Designing a minibinder for a DUF5675 domain-containing protein

The target is a DUF5675 domain-containing protein, or possibly one domain of it. Its binding site spans strands and adjoining loops, mixing hydrophobic and charged side chains.

Target sequence: MSKIILKTIKQPDCTLGVMTIEGSDFRCFTLELPDKGNASNVSCIPAGTYEYFKRVSNVNGNVIELRNVVGRKYVQVHTGNFTSDILGCILVGKTIADINSDGIPDVTSSGNTMKALLPILDDEGTITIERI

Starting binder, with 69 residues and three helices: DEEEERRRRRKERIRQEIVEDVLEMMEEEGASEEQRELAREVFGSPDLSRAARLWEVLVKKMAEWLKSR

Backbone model:
């Protein structure tokens, strides 16, 4: 089963990180909401190890979804560029930049990053999230 | 006290791993040495006040670079 590793750094207005996969050369940037104590729709989720599974989302297409996140539902890794695009999900990208001029870091090439990520992953596996 | 130091060292190790990956990913995308040096400061600094200020500089420079290529 695939093992995803997400190492992140907390910032006041976002959470930035690097995603890697055990046994693969794949790497990408990630973007999440800031840490607001796991509050629904405004916070990233707690550090820990979660099971994931692949699914097709009506809104986001092909994604992976995390199981058993305390107090949360539909926490996904999916496409998107800005923190305003997510309600506690994890966005992936090739670079970081402020592409909408709001002073908050964004990720770029999110769609292409997901297209590269999904074929590497098994249909089910784990993601381990570190918050520093 | 000993537990707190282990936690601090683990966080520092993770920070350095993040820095190494960030710099390599930026180089693969063609980012300049100036941009990579700034990213080293931003991701490598435990001082959140300084890091937050440098973040604005870094992401603006990255946006300008992306438009120019």
């Amino acid at each position: 089963m695939s093992k995803i590793i997400l190492k992140t750094i907390k910032q006041p207005d976002c959470t930035l990180g690097v995603m890697t996969i055990e046994g693969s050369d794949f790497r990408c940037f990630t973007l999440e909401l800031p840490d607001k104590g796991n509050a629904s729709n405004v916070s990233c989720i707690p550090a820990g190890t979660y099971e994931y599974f692949k699914r097709v989302s009506n809104v986001n297409g092909n994604v992976i979804e995390l199981r058993n996140v305390v107090g949360r539902k539909y926490v996904q890794v999916h496409t998107g560029n800005f923190t305003s695009d997510i309600l506690g999900c994890i966005l992936v990208g090739k670079t970081i930049a402020d592409i909408n001029s709001d002073g908050i870091p964004d990720v770029t090439s999110s769609g292409n990053t997901m297209k590269a990520l999904l074929p590497i992953l098994d249909d089910e596996g784990t993601i381990t999230i570190e918050r520093i | 006290d000993e537990e707190e130091e282990r936690r601090r060292r683990r966080k520092e190790r993770i920070r350095q791993e993040i820095v190494e990956d960030v710099l390599e990913m930026m180089e693969e995308e063609g980012a300049s040495e100036e941009q990579r040096e700034l990213a080293r400061e931003v991701f490598g600094s435990p001082d959140l006040s300084r890091a937050a200020r440098l973040w604005e500089v870094l992401v603006k420079k990255m946006a300008e670079w992306l438009k120019s290529r």

Structures and effects alike are computed rather than measured, with each effect drawn from a comparison of predicted interfaces. Edits always refer to the binder, and each mutant is made from and compared with the running best, initially the starting design.

Problem: What do I18W and D21Q, both in helix 1, do to predicted affinity?

Solution: They are expected to reduce it greatly. Binder I18 lies against target K7, T8, I9 and I132. Tryptophan leaves T8, reaches target G17 and V18, and hydrogen bonds to the K7 backbone, while neutral Q21 gives up the salt bridge to target R27. Binder R10 and K11 also lose contacts, suggesting that the bulky ring unsettles the helix.

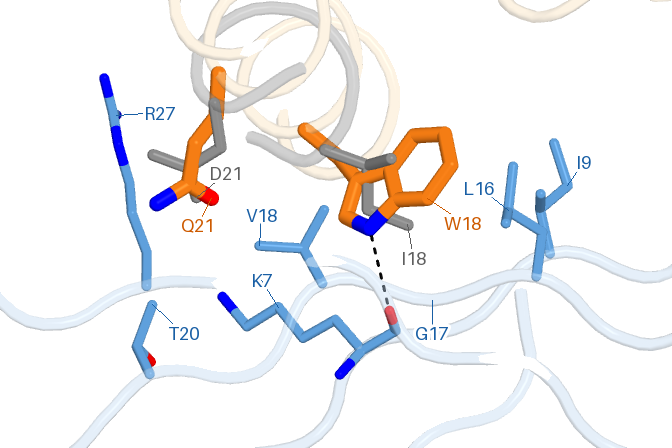
I18W and D21Q near target K7, I9, V18 and R27, with old side chains gray, new ones orange and target residues blue. Here and below, any dashes link polar atoms that lie close in one sampled model; the discussion ignores those that don't recur across predictions.

Problem: How does a mutant with E28Q, K60Q and L66F fare?

Solution: Reduced affinity is expected. Glutamine cannot keep the salt bridge from binder E28 to target R27, and K60 has only a faint contact with target D98 to lose. F66 settles against target T95, but binder V59 loses its backbone hydrogen bond to D98. The lost polar links may outweigh the added packing.

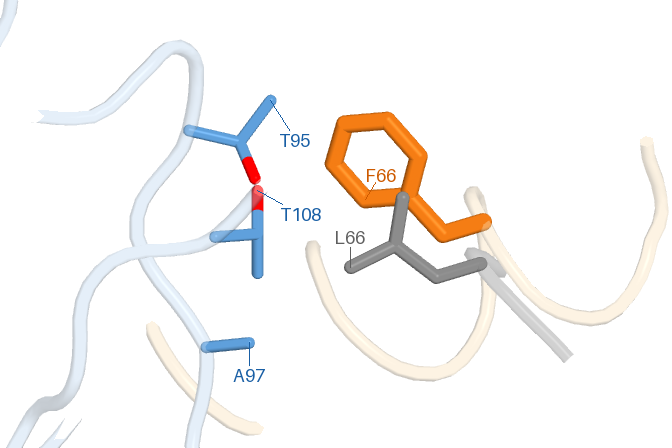
L66F beside target T95, A97 and T108.

Problem: What follows from D21P in helix 1 and E56M in helix 3?

Solution: The pair is expected to reduce affinity sharply. P21 still meets target V18 but forms no salt bridge with R27, and M56 loses a glancing contact with target G103. The binder shifts, with its R13 replacing R10 as the partner of target E130. Proline lacks the backbone NH that a helix uses, so distortion is a plausible cause.

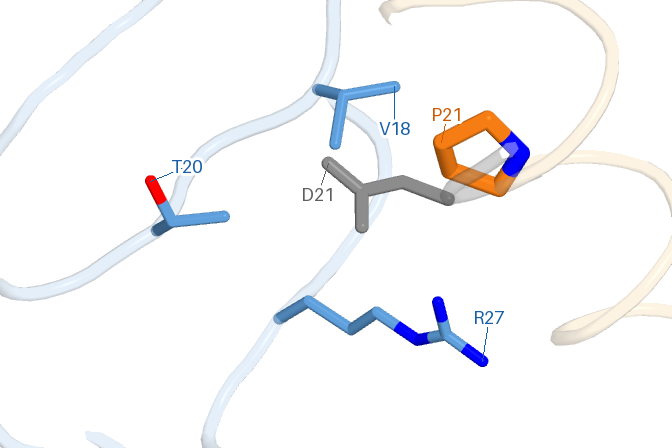
D21P with target V18, T20 and R27.

Problem: How do E29D, M62I and L66H compare with the running best?

Solution: They are expected to reduce affinity. D29 stays against target T95, but I62 trades methionine's contact with target A97 for a light touch on I96, and H66 has no lasting partner. Binder W55 and V59 lose their hydrogen bonds to target Q11 and D98, which suggests that helix 3 sits less snugly.

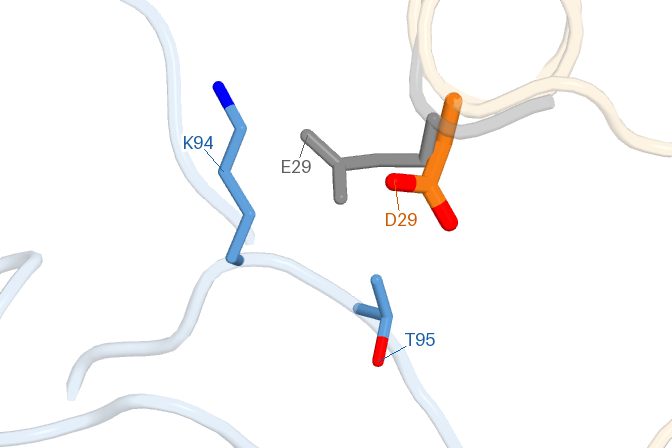
E29D next to target K94 and T95.

Problem: What is the effect of R10G, E17N and L58Q?

Solution: A large reduction in affinity is expected, and the binder cannot be placed reliably, so its new contacts are unknown. The edits remove the charges that pair binder R10 with target E130 and binder E17 with target K7, and put a polar group where L58 grazes target I96. Flexible glycine may also weaken helix 1.

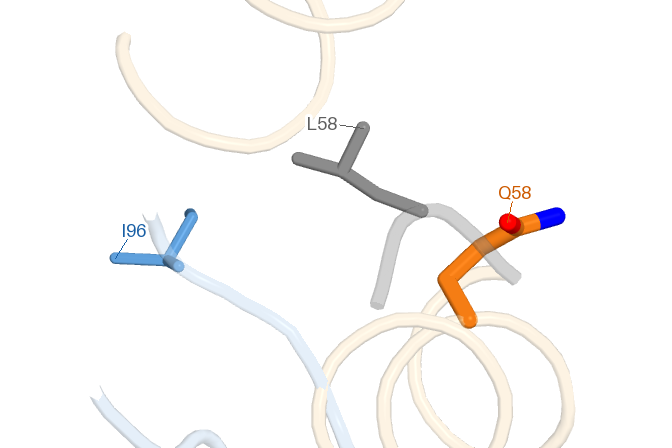
L58Q near target I96, with the mutant overlaid on the earlier design's pose.

Problem: What happens with E24F, F43R and L66I, one in each helix?

Solution: This set is expected to reduce affinity strongly. F24 stays against target R27 without glutamate's salt bridge. Binder F43 covers target I9 and I96, whereas arginine finds no stable contact, probably because its charge suits that hydrophobic patch poorly. New packing, including I66 against target T95, does not appear to compensate.

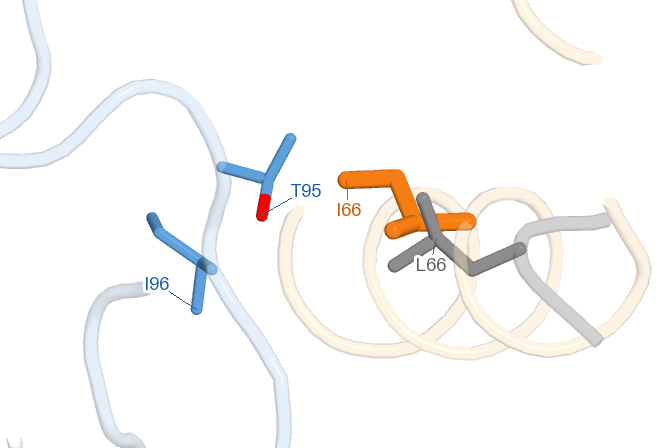
L66I near target T95 and I96, with the old binder overlaid on the new pose.

Problem: What do E24A, L48P and V59L do together?

Solution: They are expected to enhance affinity, and this mutant becomes the running best. L59 keeps valine's contacts with target A97, D98 and P105, including the backbone hydrogen bond, and its longer side chain also reaches I96. That hydrophobic fit may explain the gain, although no mutant isolates it. A24 gives up a salt bridge to target R27 and P48 a faint contact with target K10, so neither interaction seems essential.

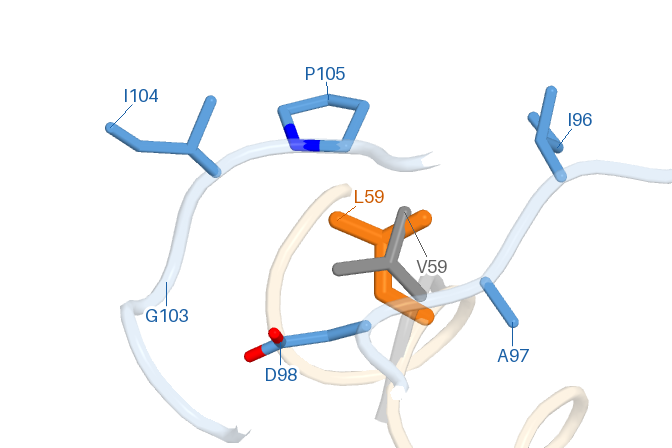
V59L among target I96, A97, D98 and P105.

Problem: With those edits carried forward, how do E17D, M25Y and A63Y fare?

Solution: Affinity is expected to be much reduced. D17 preserves the salt bridge to target K7, and Y63 rests on target A97 and I99. Binder M25 spans target V18, R27, C28 and F29, but tyrosine keeps only F29 and turns to K94, hydrogen bonding to its backbone. Binder E29 loses hold of target K94 and T95, perhaps displaced by the rigid ring.

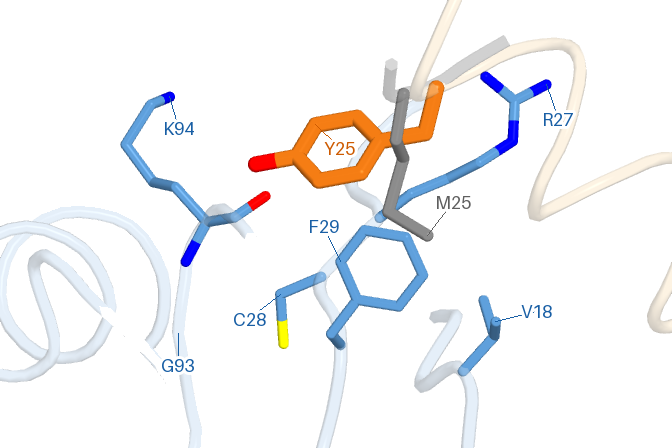
M25Y with target V18, R27, F29 and K94.

Problem: What results from K11R, E29Y and F43S?

Solution: These edits are expected to reduce affinity severely, and no dependable binding arrangement emerges. In the running best, binder K11 meets target I132, binder E29 meets target K94 and T95, and binder F43 covers target I9 and I96. Small, polar serine is unlikely to replace that ring, though the other edits may contribute.

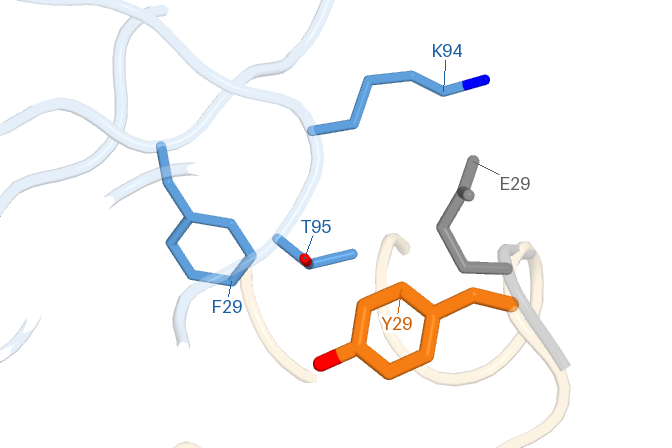
E29Y beside target F29, K94 and T95.

Problem: How do R10E, E28R and E29D, all in helix 1, affect the design?

Solution: The expected effect is reduced affinity. The charge reversals break salt bridges, leaving E10 near the acidic target E130 and R28 near the basic target R27. D29 gains a salt bridge to target K94 but leaves T95, and binder L59 loses its backbone bond to target D98. Mismatched charges are a likely cost.

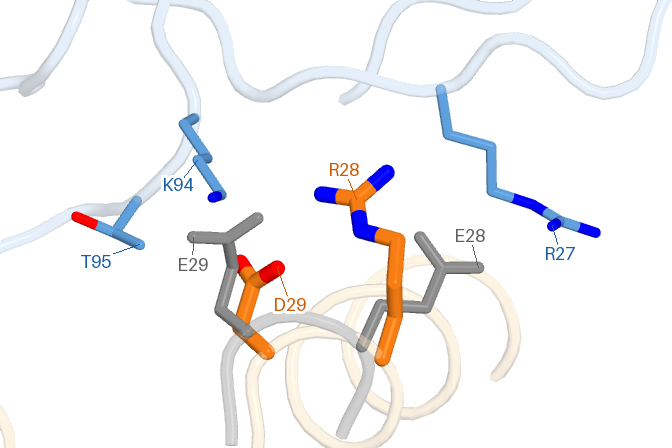
E29D and E28R near target R27, K94 and T95.

Problem: What comes of R15F, E29S and L59V?

Solution: Together they are expected to reduce affinity greatly. F15 adds target I9 to the existing contact with I132, but short S29 no longer reaches target K94 or T95. V59 touches target I96 and P105 while losing A97 and D98. Valine holds both of those in the starting design, so the accompanying edits probably share responsibility.

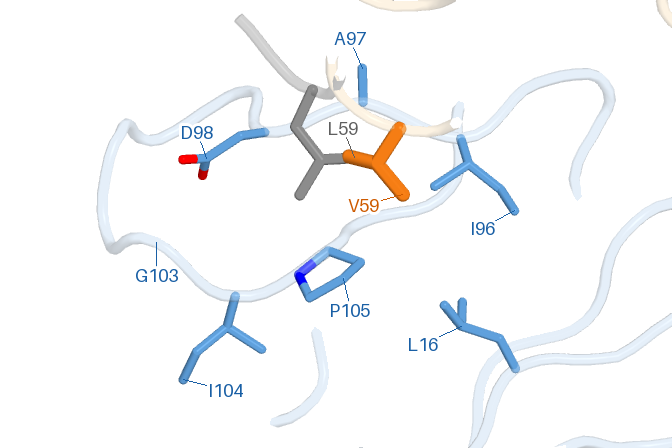
L59V among target I96, A97, D98 and P105.

Problem: Where do I18V, E28Q and E29R leave predicted affinity?

Solution: It is expected to be sharply reduced. The smaller V18 keeps target K7 and I9 but loses T8, and Q28 loses the salt bridge to target R27. R29 still lies along target K94 and T95, now bringing a positive charge beside a lysine. Thinner packing and poorer charge matching may both count.

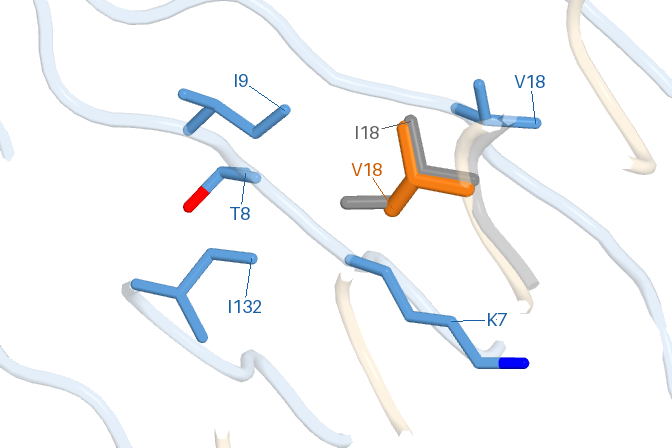
I18V with target K7, T8 and I9.

Problem: How does the mutant with D21E and A63V compare?

Solution: Its edits are expected to reduce affinity. E21 keeps target V18 and the salt bridge to R27, though it no longer nestles against that arginine. V63 makes fuller contact than alanine, meeting target D98 and I99, but binder L59 loses target I96 and its backbone bond to D98. Extra bulk one turn away may lift L59 from its seat.

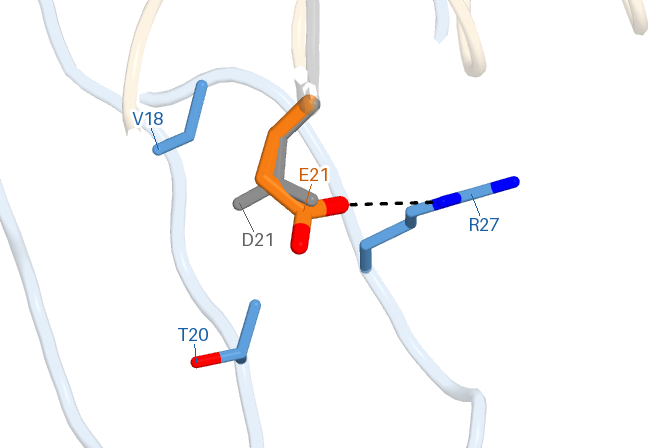
D21E beside target V18, T20 and R27.

Problem: What is the outcome of I18A and L66T?

Solution: Greatly reduced affinity is expected. Alanine reaches target K7 but not T8 or I9, while T66, like leucine, only skims the target. Binder K11 also parts from target I132. The likeliest reading is that isoleucine's bulk helps seat helix 1 on the strands.

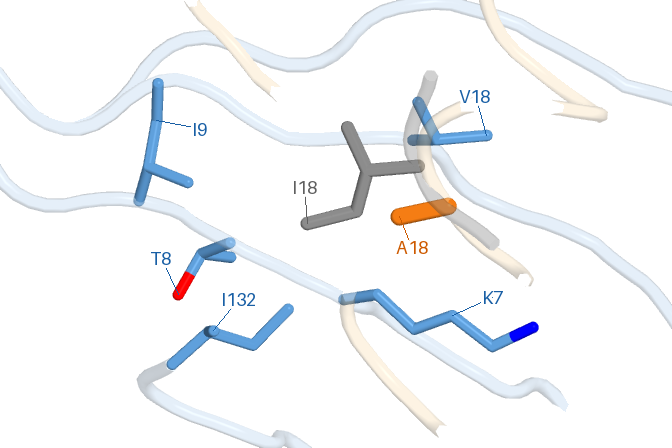
I18A with target K7, T8 and I9.

Problem: What do I14P, E17R and L66Y do?

Solution: They are expected to reduce affinity by a wide margin, leaving the binder's position uncertain. Binder I14 normally sits among target K7, E130 and I132, and proline there could kink helix 1. R17 puts a positive charge where glutamate pairs with target K7. The part played by Y66 cannot be judged.

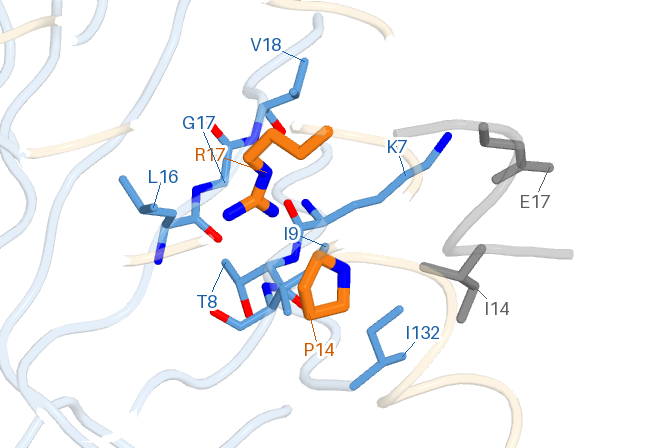
I14P and E17R near target K7, I9 and I132, with the mutant overlaid on the earlier design's pose.

Problem: What happens with W55R and L66E, both in helix 3?

Solution: The pair is expected to enhance affinity greatly, and both edits join the running best. R55 gives up tryptophan's packing against target L16 and I96 but keeps P105 and the hydrogen bond to Q11. It adds a salt bridge to target D13 and a hydrogen bond to the G103 backbone, partners well suited to arginine's charged, hydrogen-donating tip. E66 turns a marginal contact into a hydrogen bond with target T95 and packing against T108. Elsewhere, binder M26 gains target F29 and binder F43 gains target L16. Better polar matching probably helps, but neither edit can be credited alone.

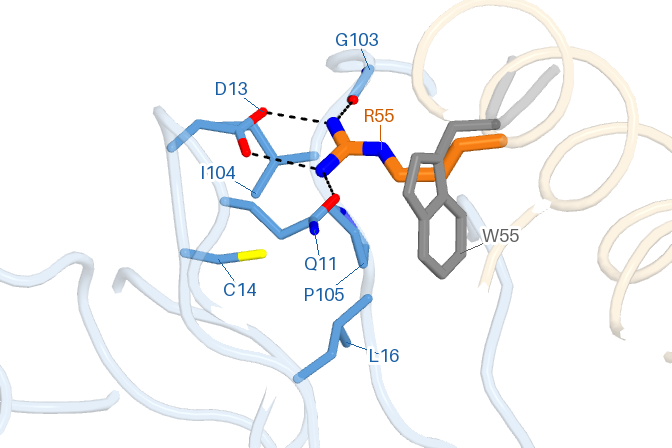
W55R among target Q11, D13, G103 and P105.

Problem: On this background, how do M25Y and M62I fare?

Solution: A steep reduction in affinity is expected. Y25 loses target V18 and bonds to the K94 backbone, and binder E29 again loses target K94 and T95. I62 keeps target A97 but exchanges T95 for I96. The recurring pattern suggests that flexible methionine fits position 25 better than tyrosine, though neither tyrosine mutant tests it alone.

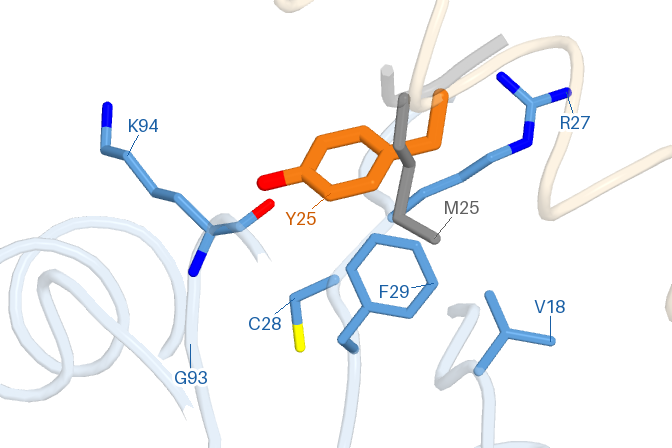
M25Y near target V18, C28, F29 and K94.

Problem: What is the effect of M26E and L59Y?

Solution: They are expected to reduce affinity strongly. E26 still touches target F29, and Y59 keeps all of leucine's partners, so the contacts at these positions do not explain the result. A charge against an aromatic face may be costly, and tyrosine may crowd the interface, since binder I18 loses target I9 and binder F43 loses target I96.

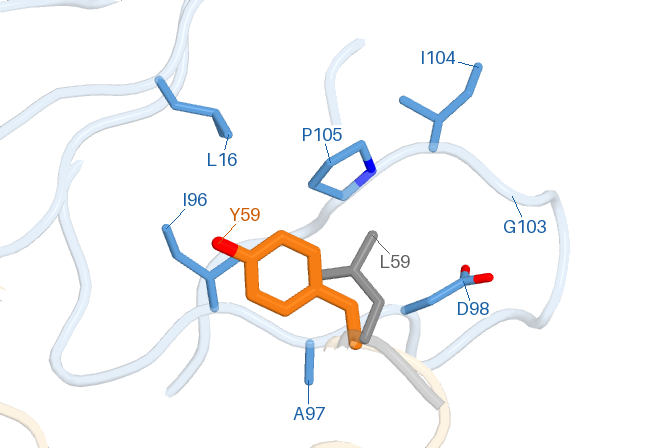
L59Y among target I96, A97, D98 and P105.

The best design overall carries E24A, L48P, W55R, V59L and L66E. Its interface is confidently predicted, and these edits together are expected to enhance affinity greatly over the start.

Final sequence: DEEEERRRRRKERIRQEIVEDVLAMMEEEGASEEQRELAREVFGSPDPSRAARLREVLLKKMAEWEKSR

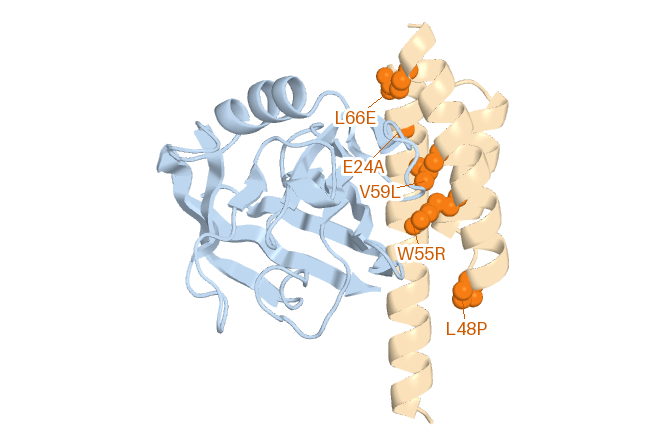
The whole final complex, with the target pale blue, the binder pale orange and side chains that differ from the start as orange spheres.

Against this target, the predictions favor a hydrophobic center of closely fitted side chains. Binder I14 and I18 sit around target K7, binder M25 spans target V18 and F29, and binder F43 covers target I9, L16 and I96. Binder L59 and M62 lie along the target stretch from T95 to D98, with a backbone hydrogen bond to D98.

Around that center, they favor complementary polar groups: arginine at binder position 10 for target E130, acids at binder 17, 21 and 28 for target K7 and R27, and glutamate at binder 29 beside target K94. Helix 3 does best with arginine at 55 facing target Q11, D13 and G103, together with glutamate at 66 facing target T95.

Because the edits come in groups, the cautions are inferences. The predictions argue against shrinking or enlarging binder I18, placing tyrosine at 25 or 59, putting polar residues at 43, introducing proline within helix 1, and neutralizing or reversing the charges at 10, 17, 21 and 28.